Side-chain replacements in a minibinder against a BAAT/acyl-CoA thioester hydrolase domain

The target is the BAAT/Acyl-CoA thioester hydrolase C-terminal domain-containing protein from Sauria.

Target sequence: MAFEDLPAFPEFIDLDYFGEAVEFLKKQKQVKSTAIGVLGLSKGADLAISLATFWPGIRAAVSISGSGLNTFTPLRVKGLTIPAHPYDVTKVKIIGDSEIVDFSEFMADTSDPATWPCRIPAERSASKFLFLSGQDDRNWPSERFCQEAVQRLRESGRHVEFYSYPGAGHLLEPPYLPLCQASIHRAFNIIVVWGGEWKEHARAQEDAWQRILAFFRQHLSNPDVKSHL

Starting binder sequence: SKLSEKKKKLLQEALDKVEEMDPEDDGPIPVVLVIFPSSRVDEVRDAFENAGVEVVEDEDEDEDEYVGVLLFLDDEGRPLLFLVMPIPKKN

Structure prediction before any mutation:
């Protein structure tokens, strides 16, 4: 199967669906309206960062194996459109004689100023940010993409935390999942290489999840302030 | 509106369930919206179930390009309930 046989991405994603859920929850007496967070994985991560950018009630945002870019599909949000970060189908690799696909070189470099309109303007947000990446991510260069976002946020004085895991692949999900170095991507019906070494990836999953929980506890709860610390 | 009345009802039912799970702590709770590809939903659901987190799903939607998921947290910041709420693939 050649890459050009893959299904096309949708024309756009409308983030306002998620934003309306946030606004609905803020109105419910059971929800602490000052303690709404967002978390996303891969493309879901840049949607999560975008949601935190454009809905100021979101206090804490976590990106797992994501970026500070809008990827794959133009994003519609509150009447605006953020274009999709460029990709080059000729840089997709087919591994061996199988239909196993490696996207690690697919996405354009972020240093090209022509790609900067695709950046999510996360520095406009007062949200706290946590970025997590695996250094053996074979889906996209998540460490390098996260470094770009983290640098921008830090230069703008935003609270941002970043953890990058040696030997970990793209799927830094909650613990107890089996290591998946490759799997069938249901949206494209293809086998995709995620990367990762099994021991290092499992350690990274456990560490990342504990950091995510601690991050939300710190920034979404009403902790006692220990002024004498 | 992009958020249907069915989805609002599902959200309200999840909130009612969370109140039942911790009746001694009836104050307002934090919530996290989780967004990830629909291709990963079974694996993530299984992970939360194995961690002892209750899972509620909107099983009647054939609109699952991405998954909107709500994590309701206890006062220690740990997940109590995981609501799966698929989004439309197309407007």
């Amino acid at each position: 199967m050649a890459f050009e046989d893959l299904p096309a991405f949708p024309e756009f994603i409308d983030l306002d669906y998620f934003g309306e859920a946030v606004e609905f929850l803020k109105k419910q007496k059971q929800v602490k309206s000052t303690a709404i967070g967002v978390l996303g994985l891969s493309k879901g991560a840049d949607l999560a960062i975008s949601l935190a950018t454009f809905w100021p009630g979101i206090r804490a945002a976590v990106s797992i194996s994501g970026s500070g870019l809008n990827t794959f599909t133009p994003l519609r949000v509150k009447g605006l459109t953020i274009p999709a970060h460029p990709y080059d189908v000729t840089k997709v690799k087919i591994i061996g004689d199988s239909e196993i696909v490696d996207f690690s070189e697919f996405m354009a470099d972020t240093s090209d100023p022509a790609t900067w309109p695709c950046r999510i303007p996360a520095e406009r947000s007062a949200s706290k940010f946590l970025f997590l990446s695996g250094q053996d991510d074979r889906n996209w260069p998540s460490e390098r993409f996260c470094q770009e976002a983290v640098q921008r946020l830090r230069e703008s004085g935003r609270h941002v935390e970043f953890y990058s895991y040696p030997g970990a692949g793209h799927l830094l999900e909650p613990p107890y999942l089996p290591l998946c170095q490759a799997s069938i991507h249901r949206a494209f019906n293809i086998i995709v290489v995620w990367g990762g070494e099994w021991k290092e990836h499992a350690r990274a999953q456990e560490d990342a999840w504990q950091r995510i929980l601690a991050f939300f506890r710190q920034h979404l709860s009403n902790p006692d302030v220990k002024s004498h610390l | 509106s992009k958020l249907s009345e069915k989805k609002k009802k599902l959200l309200q039912e999840a909130l009612d369930k969370v109140e039942e799970m911790d009746p001694e702590d009836d104050g307002p709770i934090p919530v996290v919206l989780v967004i990830f590809p629909s291709s990963r939903v079974d694996e993530v659901r299984d992970a939360f179930e194995n961690a002892g987190v209750e899972v509620v799903e909107d099983e009647d939607e054939d609109e699952d390009e991405y998954v909107g998921v709500l994590l309701f947290l206890d006062d220690e910041g740990r997940p109590l309930l995981f609501l799966v709420m698929p989004i439309p693939k197309k407007n």

Every structure and binding effect described here is a computer prediction, not a measurement.

1. The first mutant makes the replacement P30→A in the starting binder, our initial baseline. Predicted binding is weaker. Binder P30 lies in the loop before the first strand and rests against target A35 and L220, whereas alanine reaches only L220. The cost may come from the lost packing or from giving up a ring that stiffens the backbone. The baseline keeps proline.

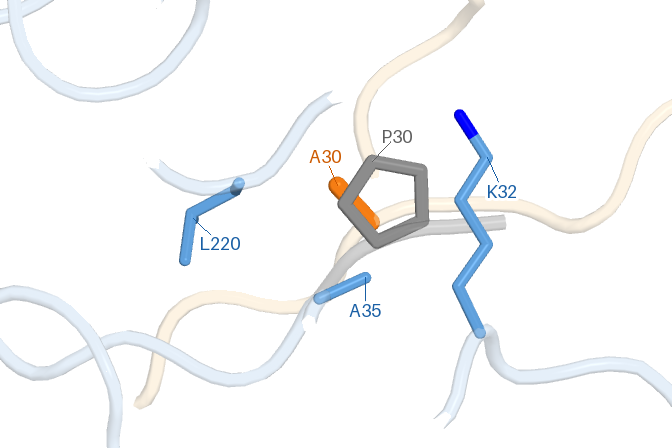
P30→A beside target K32, A35 and L220, with the old side chain in gray, the new one in orange and target residues in blue. The close-ups each come from a single predicted structure, whose polar contacts are dashed; the discussion ignores those that don't recur across predictions.

2. S38→W leaves computed binding about the same and is not kept. Neither serine nor tryptophan makes a lasting contact with the target from this loop position, so the large ring apparently finds nothing to bury itself against.

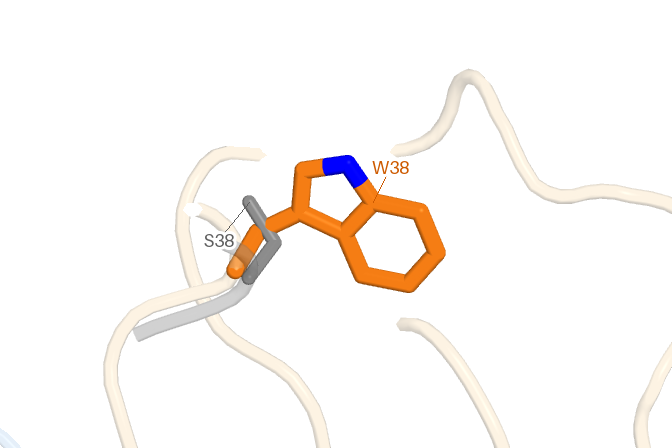
S38→W, with no target residue near enough to draw.

3. With I29→V, the mutant comes out level in the prediction. This loop residue forms backbone-to-backbone hydrogen bonds with target Q30 and K32, which the shorter valine preserves. Elsewhere, binder E19 gains a hydrogen bond to target Q30, and binder L15 loses touch with target V31. The baseline is unchanged.

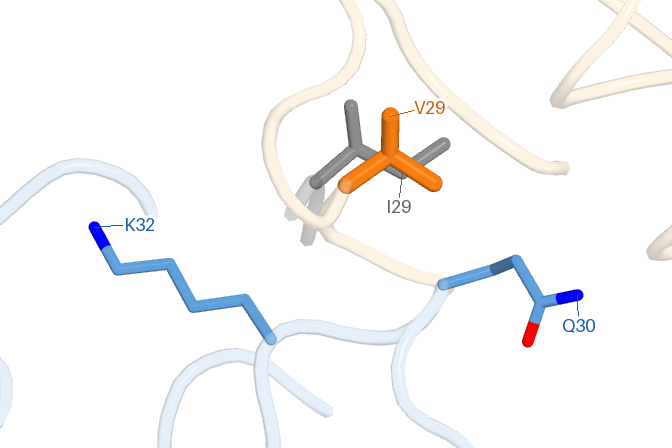
I29→V beside target Q30 and K32.

4. D74→N + L80→I is expected to help. These positions, on the binder's third and fourth strands, start without stable target contacts. Now N74 lies against target R217, and I80 against target F216 and R217. Binder F72, F82 and L15 also pick up target L213, F216 and L25, respectively, while binder Y66 leaves target I13, K43 and L47. Closer packing along the target helix carrying F216 plausibly explains the gain, though neither replacement can be credited alone. This mutant becomes the baseline.

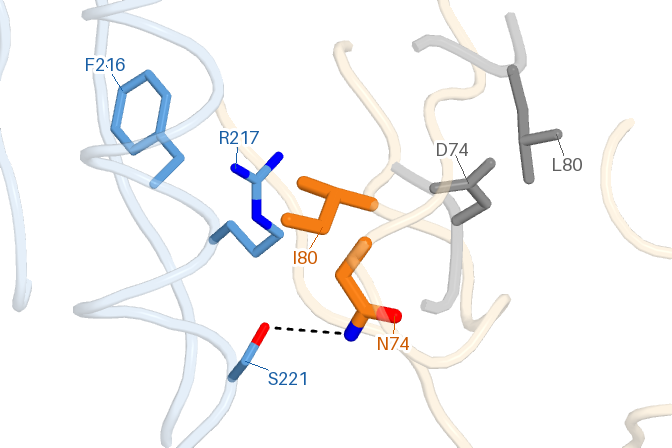
D74→N + L80→I near target F216, R217 and S221, with the old binder laid onto the new pose.

5. Q12→K makes no appreciable difference to predicted binding. From the binder's first helix, both side chains only graze target F24, Q28 and Q30, none of which offers the new positive charge an acidic partner. Glutamine stays.

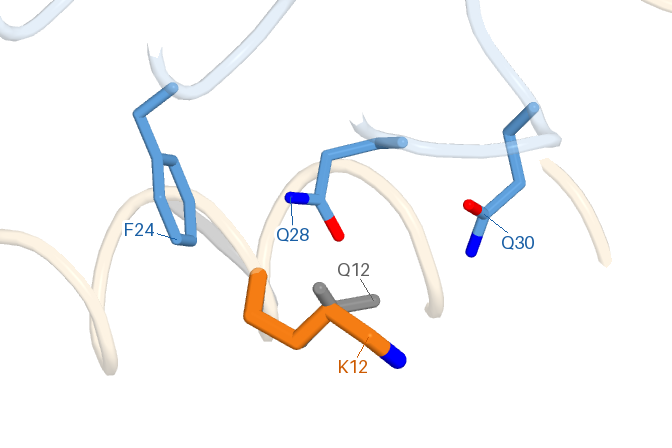
Q12→K near target F24, Q28 and Q30.

6. After E43→F, computed binding holds steady. Glutamate on the binder's second helix just brushes target L177, and phenylalanine does little more, brushing target E173 as well. Binder P37 and V44 gain contacts with target L41 and P174, respectively, but binder I80 loses target F216. The replacement is dropped.

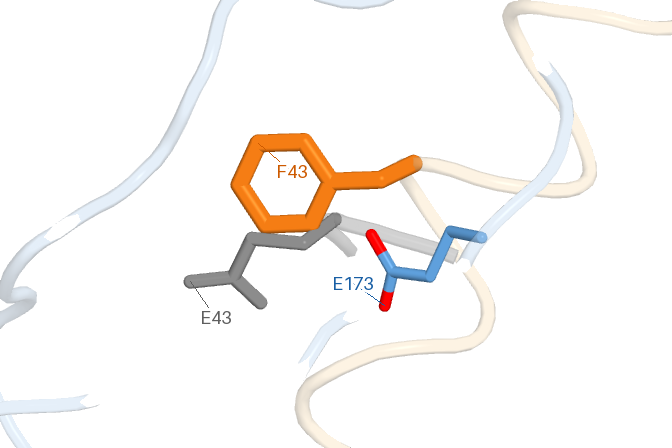
E43→F near target E173.

7. I35→V + F36→V is expected neither to help nor to hurt. Both smaller residues in the first strand retain their packing partners: target F18, G44 and L47 for V35, and target L41 for V36. Position 35 loses its backbone hydrogen bond to target L41, and binder L15 loses target L25. The strand seems to tolerate smaller hydrophobic side chains here, but the baseline stands.

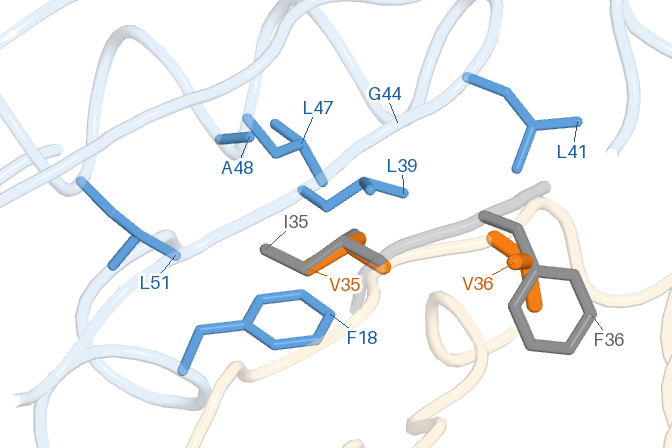
I35→V + F36→V among target F18, L39, L41, G44, L47, A48 and L51.

8. For E63→D, the prediction is essentially unchanged. The replacement shortens an acidic loop residue that has no persistent target contact in either form, and it is not carried forward.

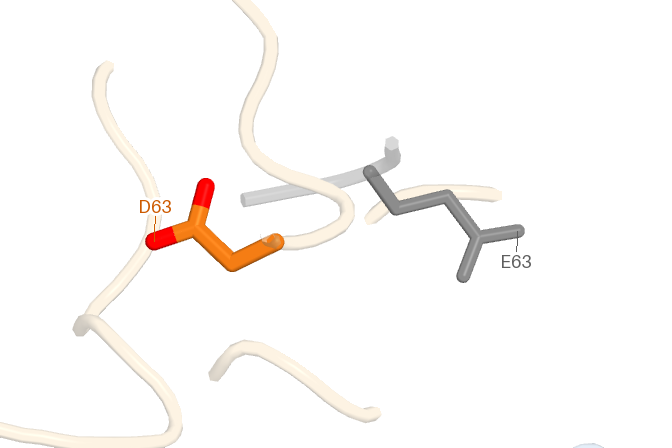
E63→D, with the old binder laid onto the new pose and no target residue near enough to draw.

9. With I29→E + V41→E, computed binding goes down sharply. The contacts do not explain this: E29 keeps the backbone hydrogen bonds to target Q30 and K32, and position 41, in the second helix, has no stable target contact before or after. Trading two hydrophobic residues for negative charges might disturb the already acidic binder's own packing, but either replacement could be responsible. Both are discarded.

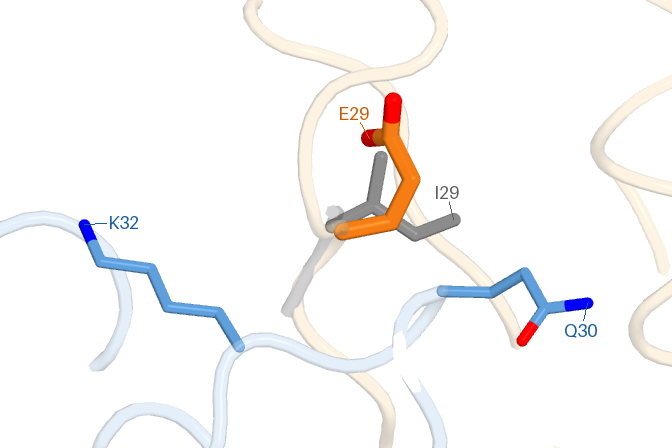
I29→E beside target Q30 and K32.

10. K7→R + I35→T comes out behind in the prediction. In the first helix, R7 turns a glancing contact with target Y17 into packing and a hydrogen bond. T35 keeps isoleucine's contacts and adds a hydrogen bond to the backbone of target G44. However, the binder shifts, and its F72, N74 and I80 lose target L213, R217 and F216, respectively. A hydroxyl may be costly in the greasy site around binder position 35, although the pair does not isolate that effect. Neither replacement is kept, despite the extra hydrogen bonds.

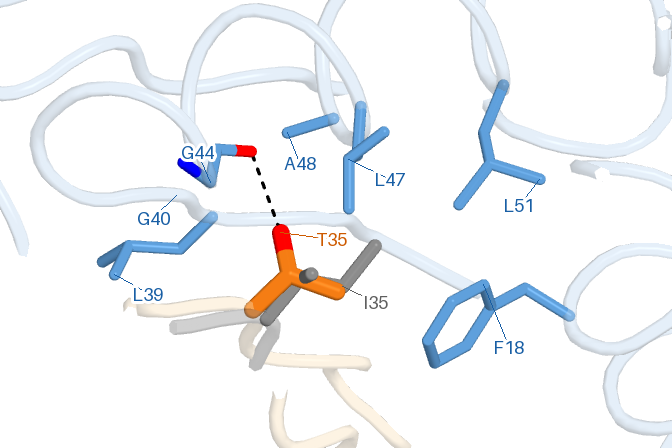
I35→T among target F18, L39, G40, G44, L47, A48 and L51.

11. S39→D ties with the baseline in the prediction. Where the loop serine only skims target R186, aspartate settles against it and hydrogen-bonds to target H185. Binder I80 meanwhile loses target F216, which may offset the gain. Serine is retained.

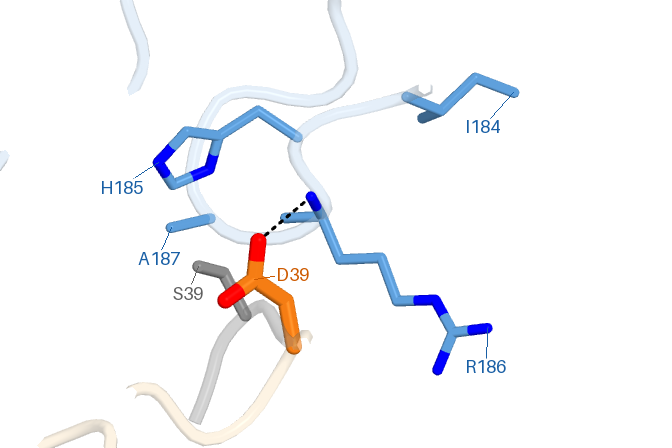
S39→D beside target I184, H185, R186 and A187.

12. L3→N + F48→Q is expected to hurt. Near the binder's N-terminus, L3 nestles against target Y17, E20 and A21, with a backbone hydrogen bond to E20; asparagine merely grazes Y17. In the second helix, Q48 gives up phenylalanine's light contacts with target P174 and W209. The pose moves, and binder K2 loses its salt bridge to target D14, although binder K7 gains one to target E20. Lost hydrophobic packing is a likely cause, with each position's share unknown. The baseline stays.

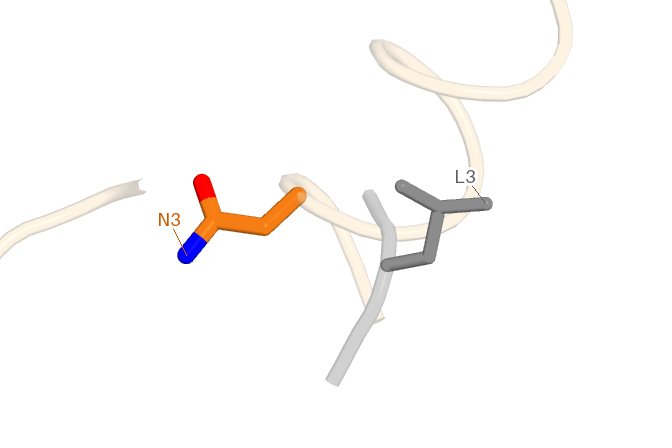
L3→N, with the old binder laid onto the new pose and no target residue near enough to draw.

13. For L11→I + P30→M, predicted binding is weaker. In the first helix, L11 touches target A21 and F24, while I11 keeps only F24. M30 retains target A35 and L220 and adds S221, but the binder shifts, trading several contacts elsewhere. Both mutants lacking P30 fall behind, which hints that its rigidity matters, though a β-branched isoleucine may also suit the helix less well than leucine. The pair is set aside.

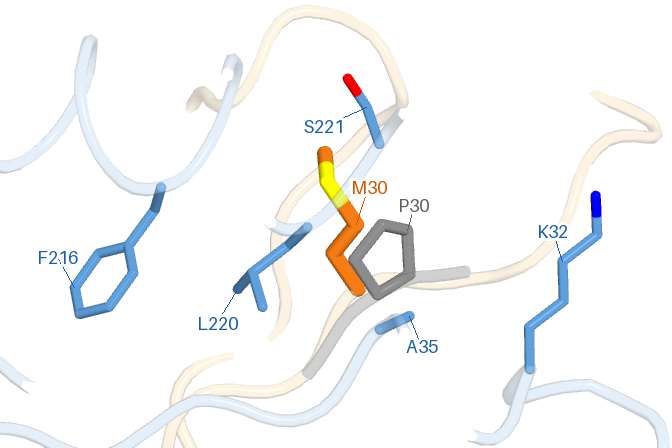
P30→M near target K32, A35, F216, L220 and S221.

14. I29→W + V53→G comes out ahead in the prediction. W29 preserves the backbone hydrogen bonds to target Q30 and K32 and adds packing against Q30. Loop position 53 has no stable target contact either way. Binder L73 gains a backbone hydrogen bond to target R217, while binder N74 and I80 lose target R217 and F216, respectively. The broad tryptophan ring is a tempting explanation, but glycine could contribute by relaxing its loop. Both replacements enter the baseline.

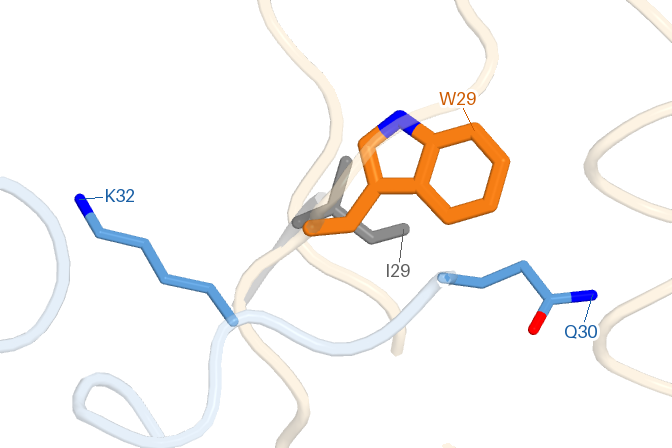
I29→W beside target Q30 and K32.

15. With E54→F, computed binding goes up. Neither residue holds a target contact from this second-strand position, so the effect is presumably indirect, perhaps through the binder's own packing. Binder L33 and F36 gain target F18 and L179, respectively, and binder S38 gains a backbone hydrogen bond to target R186. Binder R40 loses its salt bridge to target E173, and binder A47 leaves target L177. This mutant is the new baseline.

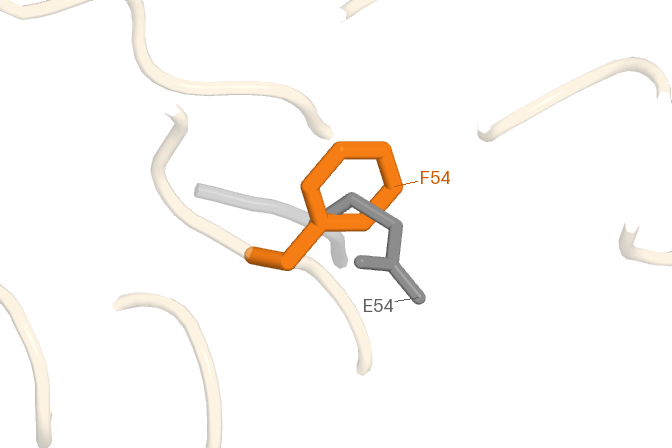
E54→F, with no target residue near enough to draw.

16. V31→I + S39→R has little effect on predicted binding. In the first strand, binder I31 keeps valine's packing against target V31 and its backbone pairing with target A35 and G37. Like serine, R39 only skims the surface near target L179. Binder S38 and E43 lose their polar contacts with target R186, apparently at little net cost. Neither replacement is adopted.

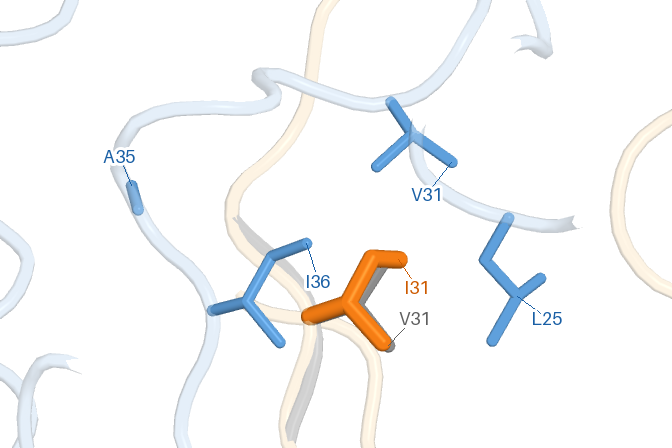
Binder V31→I among target L25, V31, A35 and I36.

17. R40→K + N74→E leaves computed binding roughly where it is. In its loop, K40 loses arginine's slight contact with target R186. E74 sits more closely against target R217 than asparagine does and hydrogen-bonds to target S221. Binder I80 regains target F216, but binder S38 loses its bond to target R186, so gains and losses may cancel. The baseline is retained.

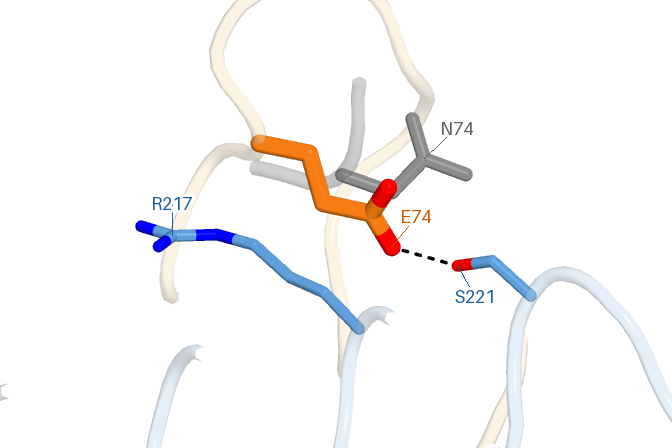
N74→E beside target R217 and S221.

The best design overall is mutant 15, which carries I29→W + V53→G + E54→F + D74→N + L80→I. Its predicted binding is much stronger than the starting binder's, and its interface is modelled with confidence.

Final binder sequence: SKLSEKKKKLLQEALDKVEEMDPEDDGPWPVVLVIFPSSRVDEVRDAFENAGGFVVEDEDEDEDEYVGVLLFLNDEGRPILFLVMPIPKKN

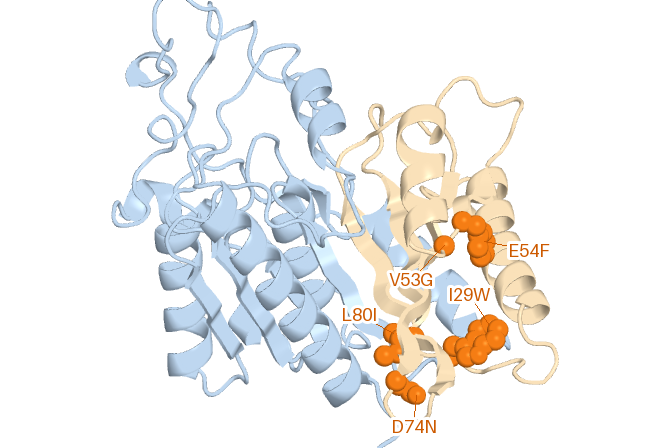
The whole final complex, with the target in pale blue, the binder in pale orange and side chains that differ from the start as orange spheres.

Against this target, the predictions favor backbone pairing surrounded by hydrophobic packing. Binder residues 29, 31, 33 and 35 hydrogen-bond to the target backbone between Q30 and L39. The favored side chains there are tryptophan at 29, tested only alongside G53, proline at 30, and hydrophobic residues along the strand, with valine or isoleucine acceptable at 31 and 35.

On one flank, binder leucines 3 and 11 cover the target helix from Y17 to L25, and binder K2 pairs with target D14. On the other, the hydrophobic F72, I80 and F82 of the binder meet the target helix from W209 to R217, with I80 favored in combination with N74. Phenylalanine at binder position 54 is favored even without a direct contact.

The predictions argue against removing binder P30 and against the combinations that make hydrophobic positions polar or charged: L3→N + F48→Q, K7→R + I35→T and, above all, I29→E + V41→E. Extra hydrogen bonds from binder positions 39 and 74 bring no clear predicted gain in the mutants tried.